# Substitutions in an antibody Fv against a BrnT family toxin

The target is a bacterial BrnT family toxin: MGLEKAFQCEITISLGVKEKLLKKHNIEVWEIEEAIYDDPYAFSIAHRDCYFIYGKAFSGRYLLILVRVLSPEETSKLGFKPGTNVIKIITARDMNKKQRKIYNKRRGIN

The starting Fv, numbered sequentially along its heavy (H:) and light (L:) chains, is: VH: QITLKESGPTLVKPTQTLTLTCTVSGFSLTSARVHWIRQPPGKALEWLGVISQSSHARYNAAFMSRLTITKDNSKNQVVLTMNNMDPVDTATYYCARRVPAIKTFDYWGQGTLVTVSS VL: DIQMTQSPSSLSASVGDRVTITCKASQDINKFLAWYQQKPGKAPKLLIYDASTRFTGVPDRFSGSGYGTDFTFTISSLQPEDIATYFCQQYADGQLTFGQGTKLEIK

The predicted pose of the binder on its target:
Amino acid sequence: MGLEKAFQCEITISLGVKEKLLKKHNIEVWEIEEAIYDDPYAFSIAHRDCYFIYGKAFSGRYLLILVRVLSPEETSKLGFKPGTNVIKIITARDMNKKQRKIYNKRRGIN
Amino acid sequence: QITLKESGPTLVKPTQTLTLTCTVSGFSLTSARVHWIRQPPGKALEWLGVISQSSHARYNAAFMSRLTITKDNSKNQVVLTMNNMDPVDTATYYCARRVPAIKTFDYWGQGTLVTVSS
Amino acid sequence: DIQMTQSPSSLSASVGDRVTITCKASQDINKFLAWYQQKPGKAPKLLIYDASTRFTGVPDRFSGSGYGTDFTFTISSLQPEDIATYFCQQYADGQLTFGQGTKLEIK
């Protein structure tokens, strides 16, 4: 699966993960949506069977989002139409200093 | 077939509040973002705002004090409310869809002309 | 806000001509620019996104290029059905902005 295709997927977030992100990290689902879908500079790095997505919300918040691409069987069980590509949000957090440096370098270097 | 259709009043008096409804078909509002964009006669398009899959609205800074965008996923409706209308707000108002794959607007409604005059 | 300036504001050309329209951004927008066609009385249609990628079903005569601040849209061989206004749109930030448009007429 190419990294570019992760940004073409629909997302799914379990209620438990959504509540944990808000409680522990003060991260709203809409910030994740902005970082993935509205930040044209967002990129991803493979990590085992998952991907780390580096993206910014419009507030300027730097997010690191861990996702896994669902199989067709998994997407069907969740009620998505056949052929829909879906990524599951495993967790998200603010980027640390090193991660922000990586993101900014990719964004600002010609 | 994917469609978006704007509906609401075509004539509004100055100071009144405009309410427009975008009714969508062929996709779910939980899988796409819907934007409002307007075009004054003979002028450039102006982006007004967006409502996200998770129902979070964001607005053009120039209009944000007068705008509210909401939606009802079960009714397939997105609603634009714009307060304190003025004749300069006369425009064709469009709703448009944005999906992750394209990063910009792939489907637009036909638009509705709203005239603001005494 | 990022300002998008198009030129020319209008032009006339003959069927078969090569037509070129430019768009300049007030600051670097990378490749994050789209081109639309809008026929009179109709909603805009997406032609090009990411500066050079044709949208599905768009004829090969339509193309785009550019990076950073300077972008070009080209119709390689103008057809009668290409009478329209063409405009660019940037999406590099959260405040989406459009060029003022170029009205294309056929002689």

All structures and binding effects here are computed estimates that would need confirming by experiment.

## Trial 1: H:His56Tyr + H:Arg58Lys + L:Gly94Thr

H:His56 rests on the target's Trp30 (target residues carry no prefix). H:Arg58 forms a salt bridge with Glu34 and lies against Phe58, which L:Gly94 grazes. Together, the substitutions are predicted to be highly detrimental to binding. No reliable pose emerges, so contacts cannot show which is responsible. The starting design remains the incumbent, the best so far and the basis of each trial until displaced.

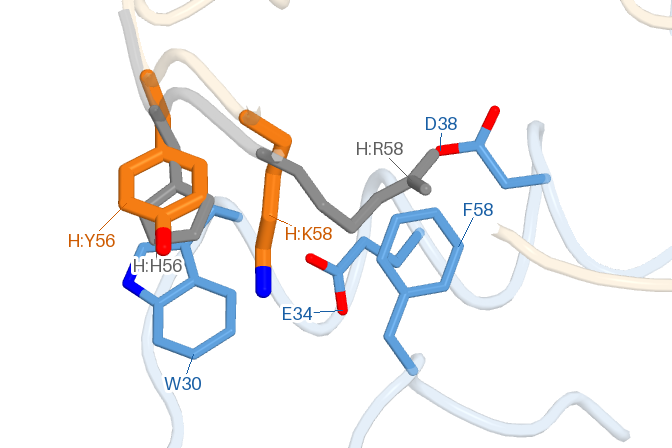
H:Arg58Lys and H:His56Tyr near Trp30, Glu34 and Phe58, with old side chains gray, new ones orange and target residues blue. Throughout, dashed lines are the polar contacts of just the one model drawn; the description keeps to bonds found in a majority of the models.

## Trial 2: H:Ser52Trp

H:Ser52, in CDR-H2, hydrogen-bonds to Glu33. Relative to the incumbent, tryptophan makes a far poorer predicted binder. The model finds no convincing placement, probably because the bulky indole cannot fit where the small serine makes its bond.

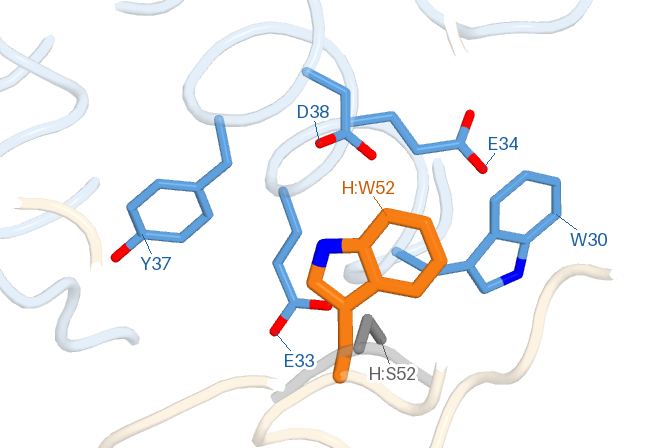
H:Ser52Trp with Trp30, Glu33, Glu34 and Tyr37.

## Trial 3: L:Asp28Met

L:Asp28, in CDR-L1, brushes Tyr41 and Asn110. The variant is predicted to be neither stronger nor weaker, and the incumbent stays. Methionine only skims Tyr41, suggesting that this peripheral charge matters little.

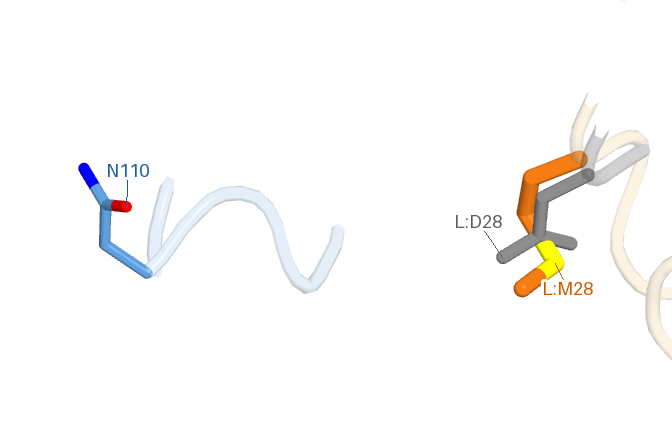
L:Asp28Met beside Asn110.

## Trial 4: H:Ser54Gln + L:Asp28Leu

H:Ser54, in CDR-H2, sits against Val29 and hydrogen-bonds to Glu33 through both backbone and side chain. L:Asp28 lies at the rim. Predicted binding is severely impaired, with no dependable pose. Since L:Asp28 tolerates methionine, suspicion falls on glutamine, whose longer reach may not reproduce serine's bonds.

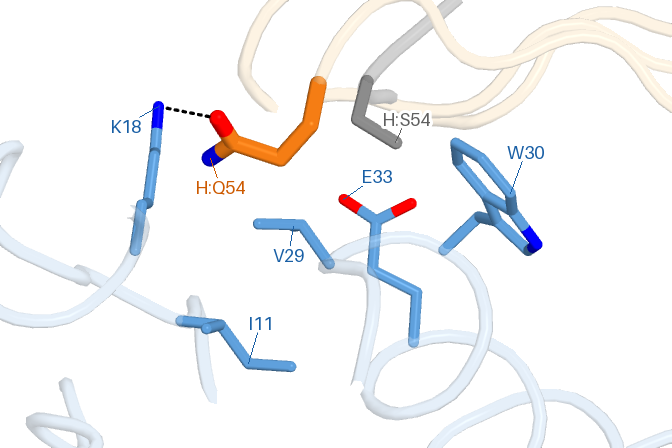
H:Ser54Gln with Ile11, Val29 and Glu33.

## Trial 5: L:Tyr91Asn

L:Tyr91, in CDR-L3, makes marginal contact with Pro40. The modelled complex binds about as tightly as the incumbent, which is retained. Asparagine is equally marginal, so the ring seems dispensable. H:Arg33 gains a salt bridge to Glu33 without evident benefit.

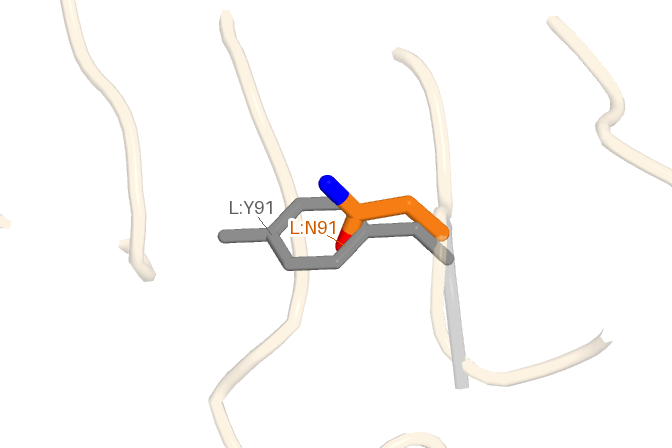
L:Tyr91Asn, with no target residue near enough to draw.

## Trial 6: H:His56Ile + H:Arg98Met + L:Gly94Tyr

H:His56 contacts Trp30, H:Arg98 in CDR-H3 pairs with Asp38, and L:Gly94 grazes Phe58. This set is predicted to be detrimental to binding. The Fv docks differently: isoleucine meets Cys9, Glu10 and Phe80, tyrosine bonds to the backbone of Leu78 and Gly79, and methionine finds no lasting partner. These contacts may not repay the lost salt bridge.

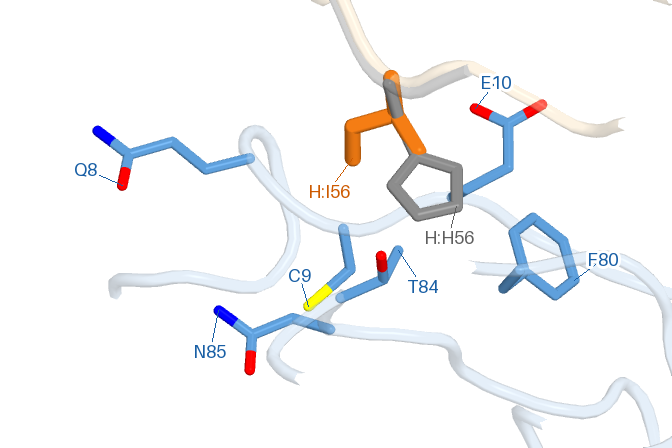
H:His56Ile near Cys9, Glu10 and Phe80, with the old binder laid onto the new pose.

## Trial 7: H:Ser54Arg + L:Phe32Lys

H:Ser54 holds Glu33, while L:Phe32 in CDR-L1 covers Pro40 and Tyr41. The pair makes the Fv a much poorer predicted binder. In an altered pose, arginine lies along Phe7 and Tyr37 through Pro40, and lysine pairs with Glu28. Adding positive charge against an acidic surface apparently cannot replace the original fit.

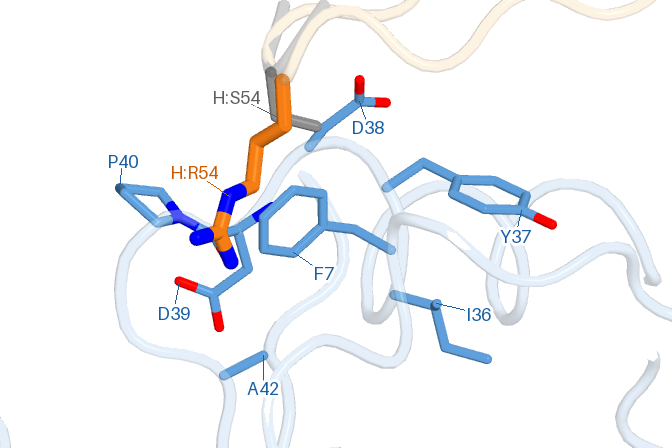
H:Ser54Arg near Phe7 and Tyr37 through Pro40, with the old binder laid onto the new pose.

## Trial 8: H:Ser54Phe + L:Ile29Val

H:Ser54 contacts Val29 and Glu33, and L:Ile29 just reaches Tyr41. The variant is computed to bind about equally well and is not adopted. Valine still just reaches Tyr41, while phenylalanine loses serine's hydrogen bonds but nestles against Ile11, Ile13, Val29 and Glu33. Meanwhile, H:Arg33 and the H:Gln53 backbone pick up Glu33. Hydrophobic packing and replacement bonds plausibly offset the loss, so this position need not be small.

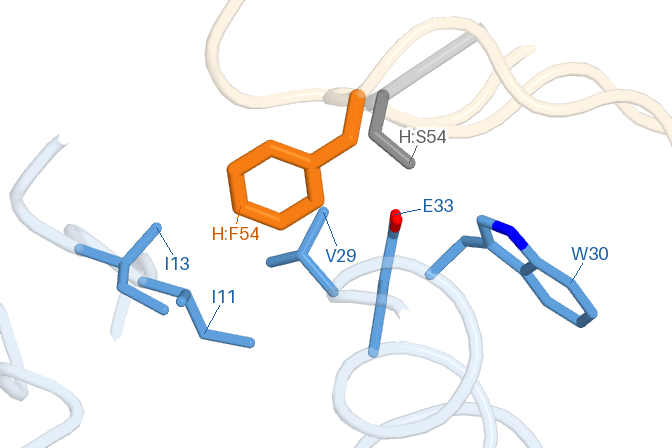
H:Ser54Phe with Ile11, Ile13, Val29 and Glu33.

## Trial 9: H:Gln53Val + H:Arg58Leu + L:Phe32Tyr

H:Gln53 leans on Tyr37, H:Arg58 engages Glu34 and Phe58, and L:Phe32 covers Pro40 and Tyr41. The prediction classes this variant as strongly affinity-reducing. Tyrosine keeps its packing and adds a bond to the Pro40 backbone, but valine loses Tyr37 and leucine retains only Phe58. The heavy-chain losses, including the Glu34 salt bridge, probably outweigh the gain.

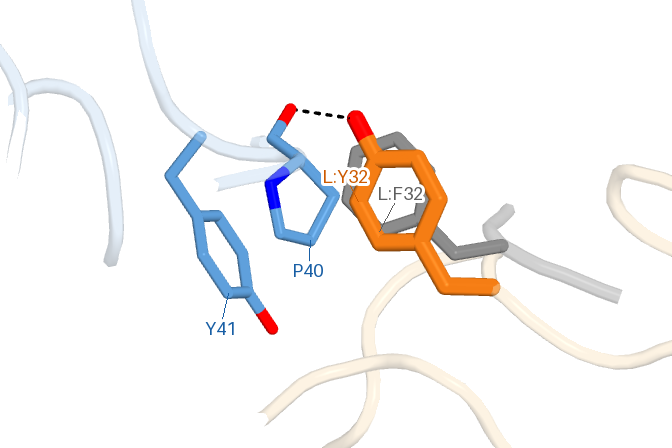
L:Phe32Tyr beside Pro40 and Tyr41.

## Trial 10: H:Ser54Arg + L:Tyr91Ser

H:Ser54 bonds to Glu33, and L:Tyr91 skims Pro40. Computed binding is greatly impaired, and the pose is unresolved. Arginine is the likelier cause, given trial 7 and the tolerance of L:Tyr91Asn. It may offer neither serine's compact bonding nor phenylalanine's hydrophobic face.

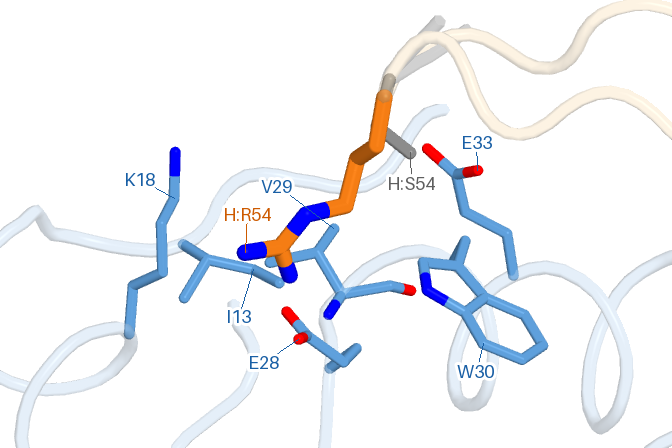
H:Ser54Arg near Ile13, Val29 and Glu33, with the variant laid onto the earlier design's pose.

## Trial 11: H:Arg33Lys + H:Ser54Gly

H:Arg33, in CDR-H1, forms a salt bridge with Asp38, and H:Ser54 holds Glu33. The variant is expected to bind far less tightly than the incumbent and has no trustworthy pose. Lysine keeps the charge but lacks arginine's branched bonding geometry, while glycine removes a hydroxyl and adds flexibility. Either could be responsible.

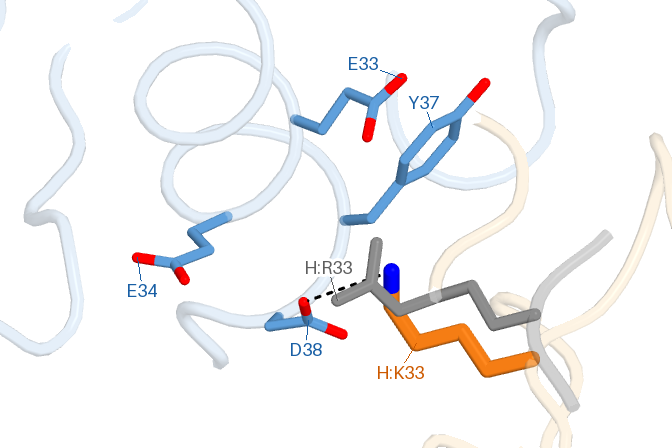
H:Arg33Lys with Glu33, Glu34, Tyr37 and Asp38.

## Trial 12: H:Ser31Arg + H:Ala101Pro

H:Ser31 in CDR-H1 touches Glu10, and H:Ala101 in CDR-H3 touches Gln8. The pair is predicted to benefit binding, and the variant becomes the incumbent. Arginine forms a salt bridge with Glu10 and reaches Phe80, while proline stays on Gln8. Elsewhere, H:Arg33 gains Glu33 and Tyr37, and H:Arg58 gains Asp38. Better charge pairing and a stiffer loop may both contribute.

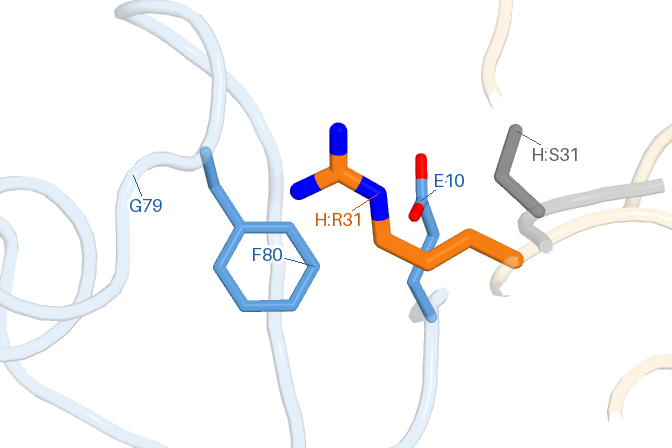
H:Ser31Arg with Glu10, Gly79 and Phe80.

## Trial 13: L:Ala92Phe

L:Ala92, in CDR-L3, lightly contacts Pro40 and Tyr41. Relative to the new incumbent, phenylalanine makes a poorer predicted binder. The ring settles onto both residues, but H:Arg33 loses Glu33 and Tyr37, and H:Gln53 loses Glu33. The local gain may come at the heavy chain's expense.

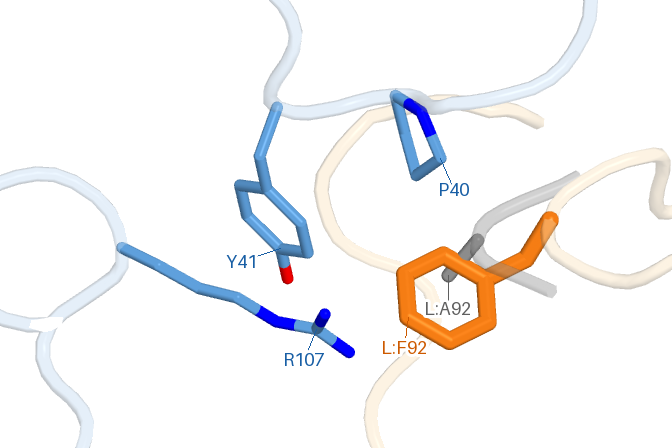
L:Ala92Phe with Pro40, Tyr41 and Arg107.

## Trial 14: L:Asn30Lys + L:Lys31Glu + L:Ala92Phe

In CDR-L1, L:Asn30 rests on Tyr41 and L:Lys31 has no consistent partner. L:Ala92 grazes Pro40 and Tyr41. This variant is the stronger predicted binder, and all three substitutions carry forward.

L:Lys30 keeps Tyr41 and hydrogen-bonds to the Pro40 backbone, L:Glu31 brushes Lys5, and L:Phe92 packs as in trial 13. The same heavy-chain contacts disappear, so their loss alone cannot decide the outcome. The CDR-L1 pair makes the difference, perhaps through the new bond or better charge placement.

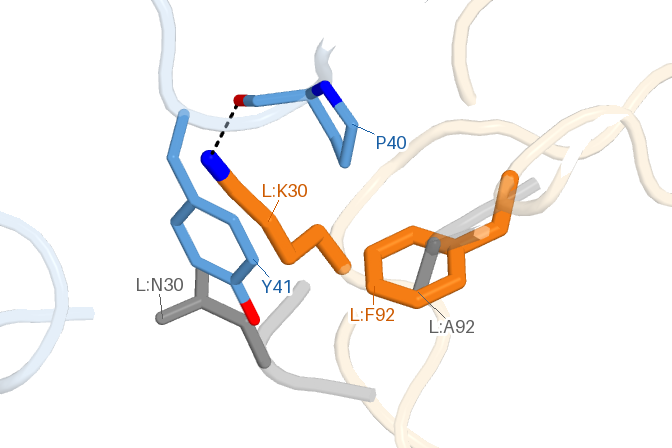
L:Ala92Phe and L:Asn30Lys beside Pro40 and Tyr41.

## Trial 15: H:Arg33His + H:His56Ser + L:Lys30Ser

H:Arg33 pairs with Asp38, H:His56 lies on Trp30, and L:Lys30 engages Pro40 and Tyr41. The set is modelled as sharply affinity-reducing. No credible pose results, possibly because shorter side chains withdraw from several parts of the interface at once.

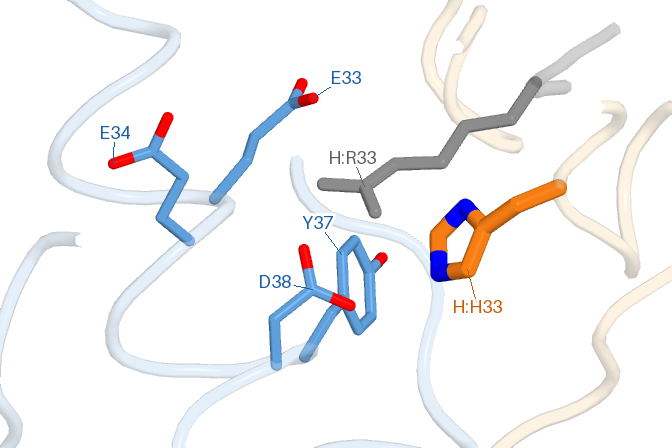
H:Arg33His with Glu33, Glu34, Tyr37 and Asp38.

## Trial 16: H:Ser52Arg + L:Phe92Leu

H:Ser52 bonds to Glu33, and L:Phe92 covers Pro40 and Tyr41. Predicted binding is heavily impaired. Arginine gains salt bridges to Glu34 and Asp38 but loses the Glu33 hydrogen bond. Leucine loses Tyr41, and H:Arg31 loses its Glu10 salt bridge. As in trial 2, a large replacement for H:Ser52 may disturb the fit, though leucine could share the blame.

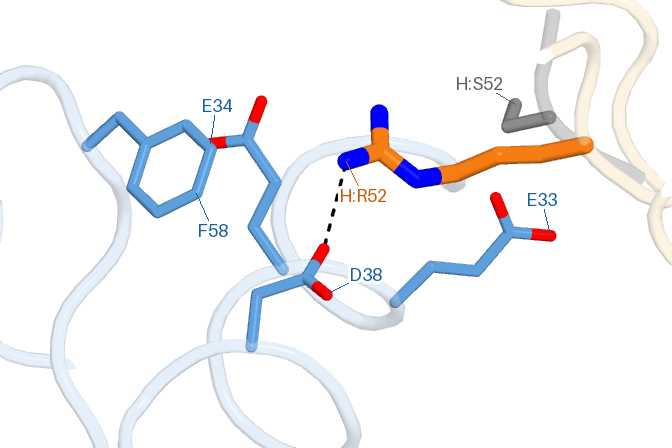
H:Ser52Arg with Glu33, Glu34, Asp38 and Phe58.

## Trial 17: H:Lys103Arg

H:Lys103, in CDR-H3, lies against Phe7. The variant is predicted to bind more tightly than the incumbent and replaces it. Arginine touches the same residue, so the contacts do not explain the gain, although its flat guanidinium group may suit an aromatic ring better.

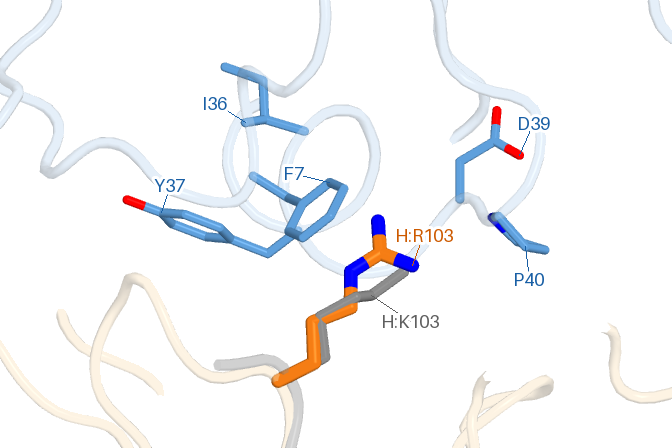
H:Lys103Arg with Phe7, Tyr37 and Asp39.

## H:Ser31Arg + H:Ala101Pro + H:Lys103Arg + L:Asn30Lys + L:Lys31Glu + L:Ala92Phe

The best design overall combines trials 12, 14 and 17: VH: QITLKESGPTLVKPTQTLTLTCTVSGFSLTRARVHWIRQPPGKALEWLGVISQSSHARYNAAFMSRLTITKDNSKNQVVLTMNNMDPVDTATYYCARRVPPIRTFDYWGQGTLVTVSS VL: DIQMTQSPSSLSASVGDRVTITCKASQDIKEFLAWYQQKPGKAPKLLIYDASTRFTGVPDRFSGSGYGTDFTFTISSLQPEDIATYFCQQYFDGQLTFGQGTKLEIK

It is predicted to bind far better than the starting Fv, with a confidently modelled interface.

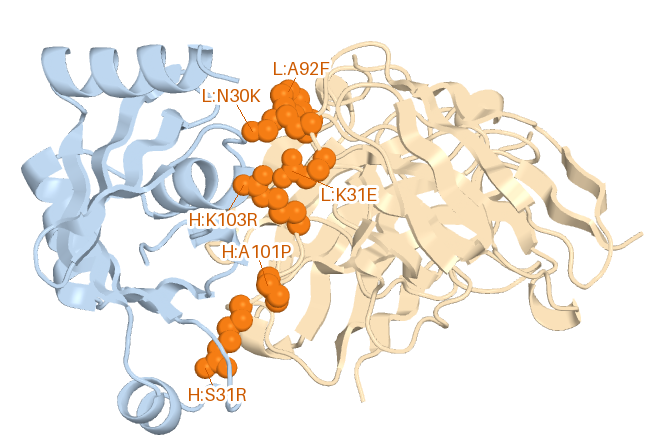
The whole final complex, with the target pale blue, the binder pale orange and the substituted side chains as orange spheres.

## What this target wants from a binder

The predictions favor precise polar contacts with the target's acidic helix: H:Ser52 and H:Ser54 on Glu33, and H:Arg33 and H:Arg98 on Asp38. Around these, they favor broad side chains against aromatics, with H:His56 on Trp30, H:Arg58 on Phe58, H:Arg31 on Phe80 and H:Arg103 on Phe7. The earlier salt bridges of H:Arg31 and H:Arg58 are absent from the final model, so their packing is the steadier feature.

H:Pro100 and H:Pro101 supply compact rings against Gln8, with H:Pro100 also covering Cys9, Glu10 and Tyr37. At the Pro40 and Tyr41 loop, the predictions favor aromatic L:Phe32 and L:Phe92, the latter when accompanied by L:Lys30 and L:Glu31.

They argue against bulk in place of H:Ser52. Less certainly, because these changes come in combinations, they disfavor replacing H:Arg33, H:His56, H:Arg58 or H:Arg98, or exchanging H:Ser54 for glycine or a long polar residue. An added contact is not enough to predict tighter binding, so weigh it against what the rest of the interface gives up.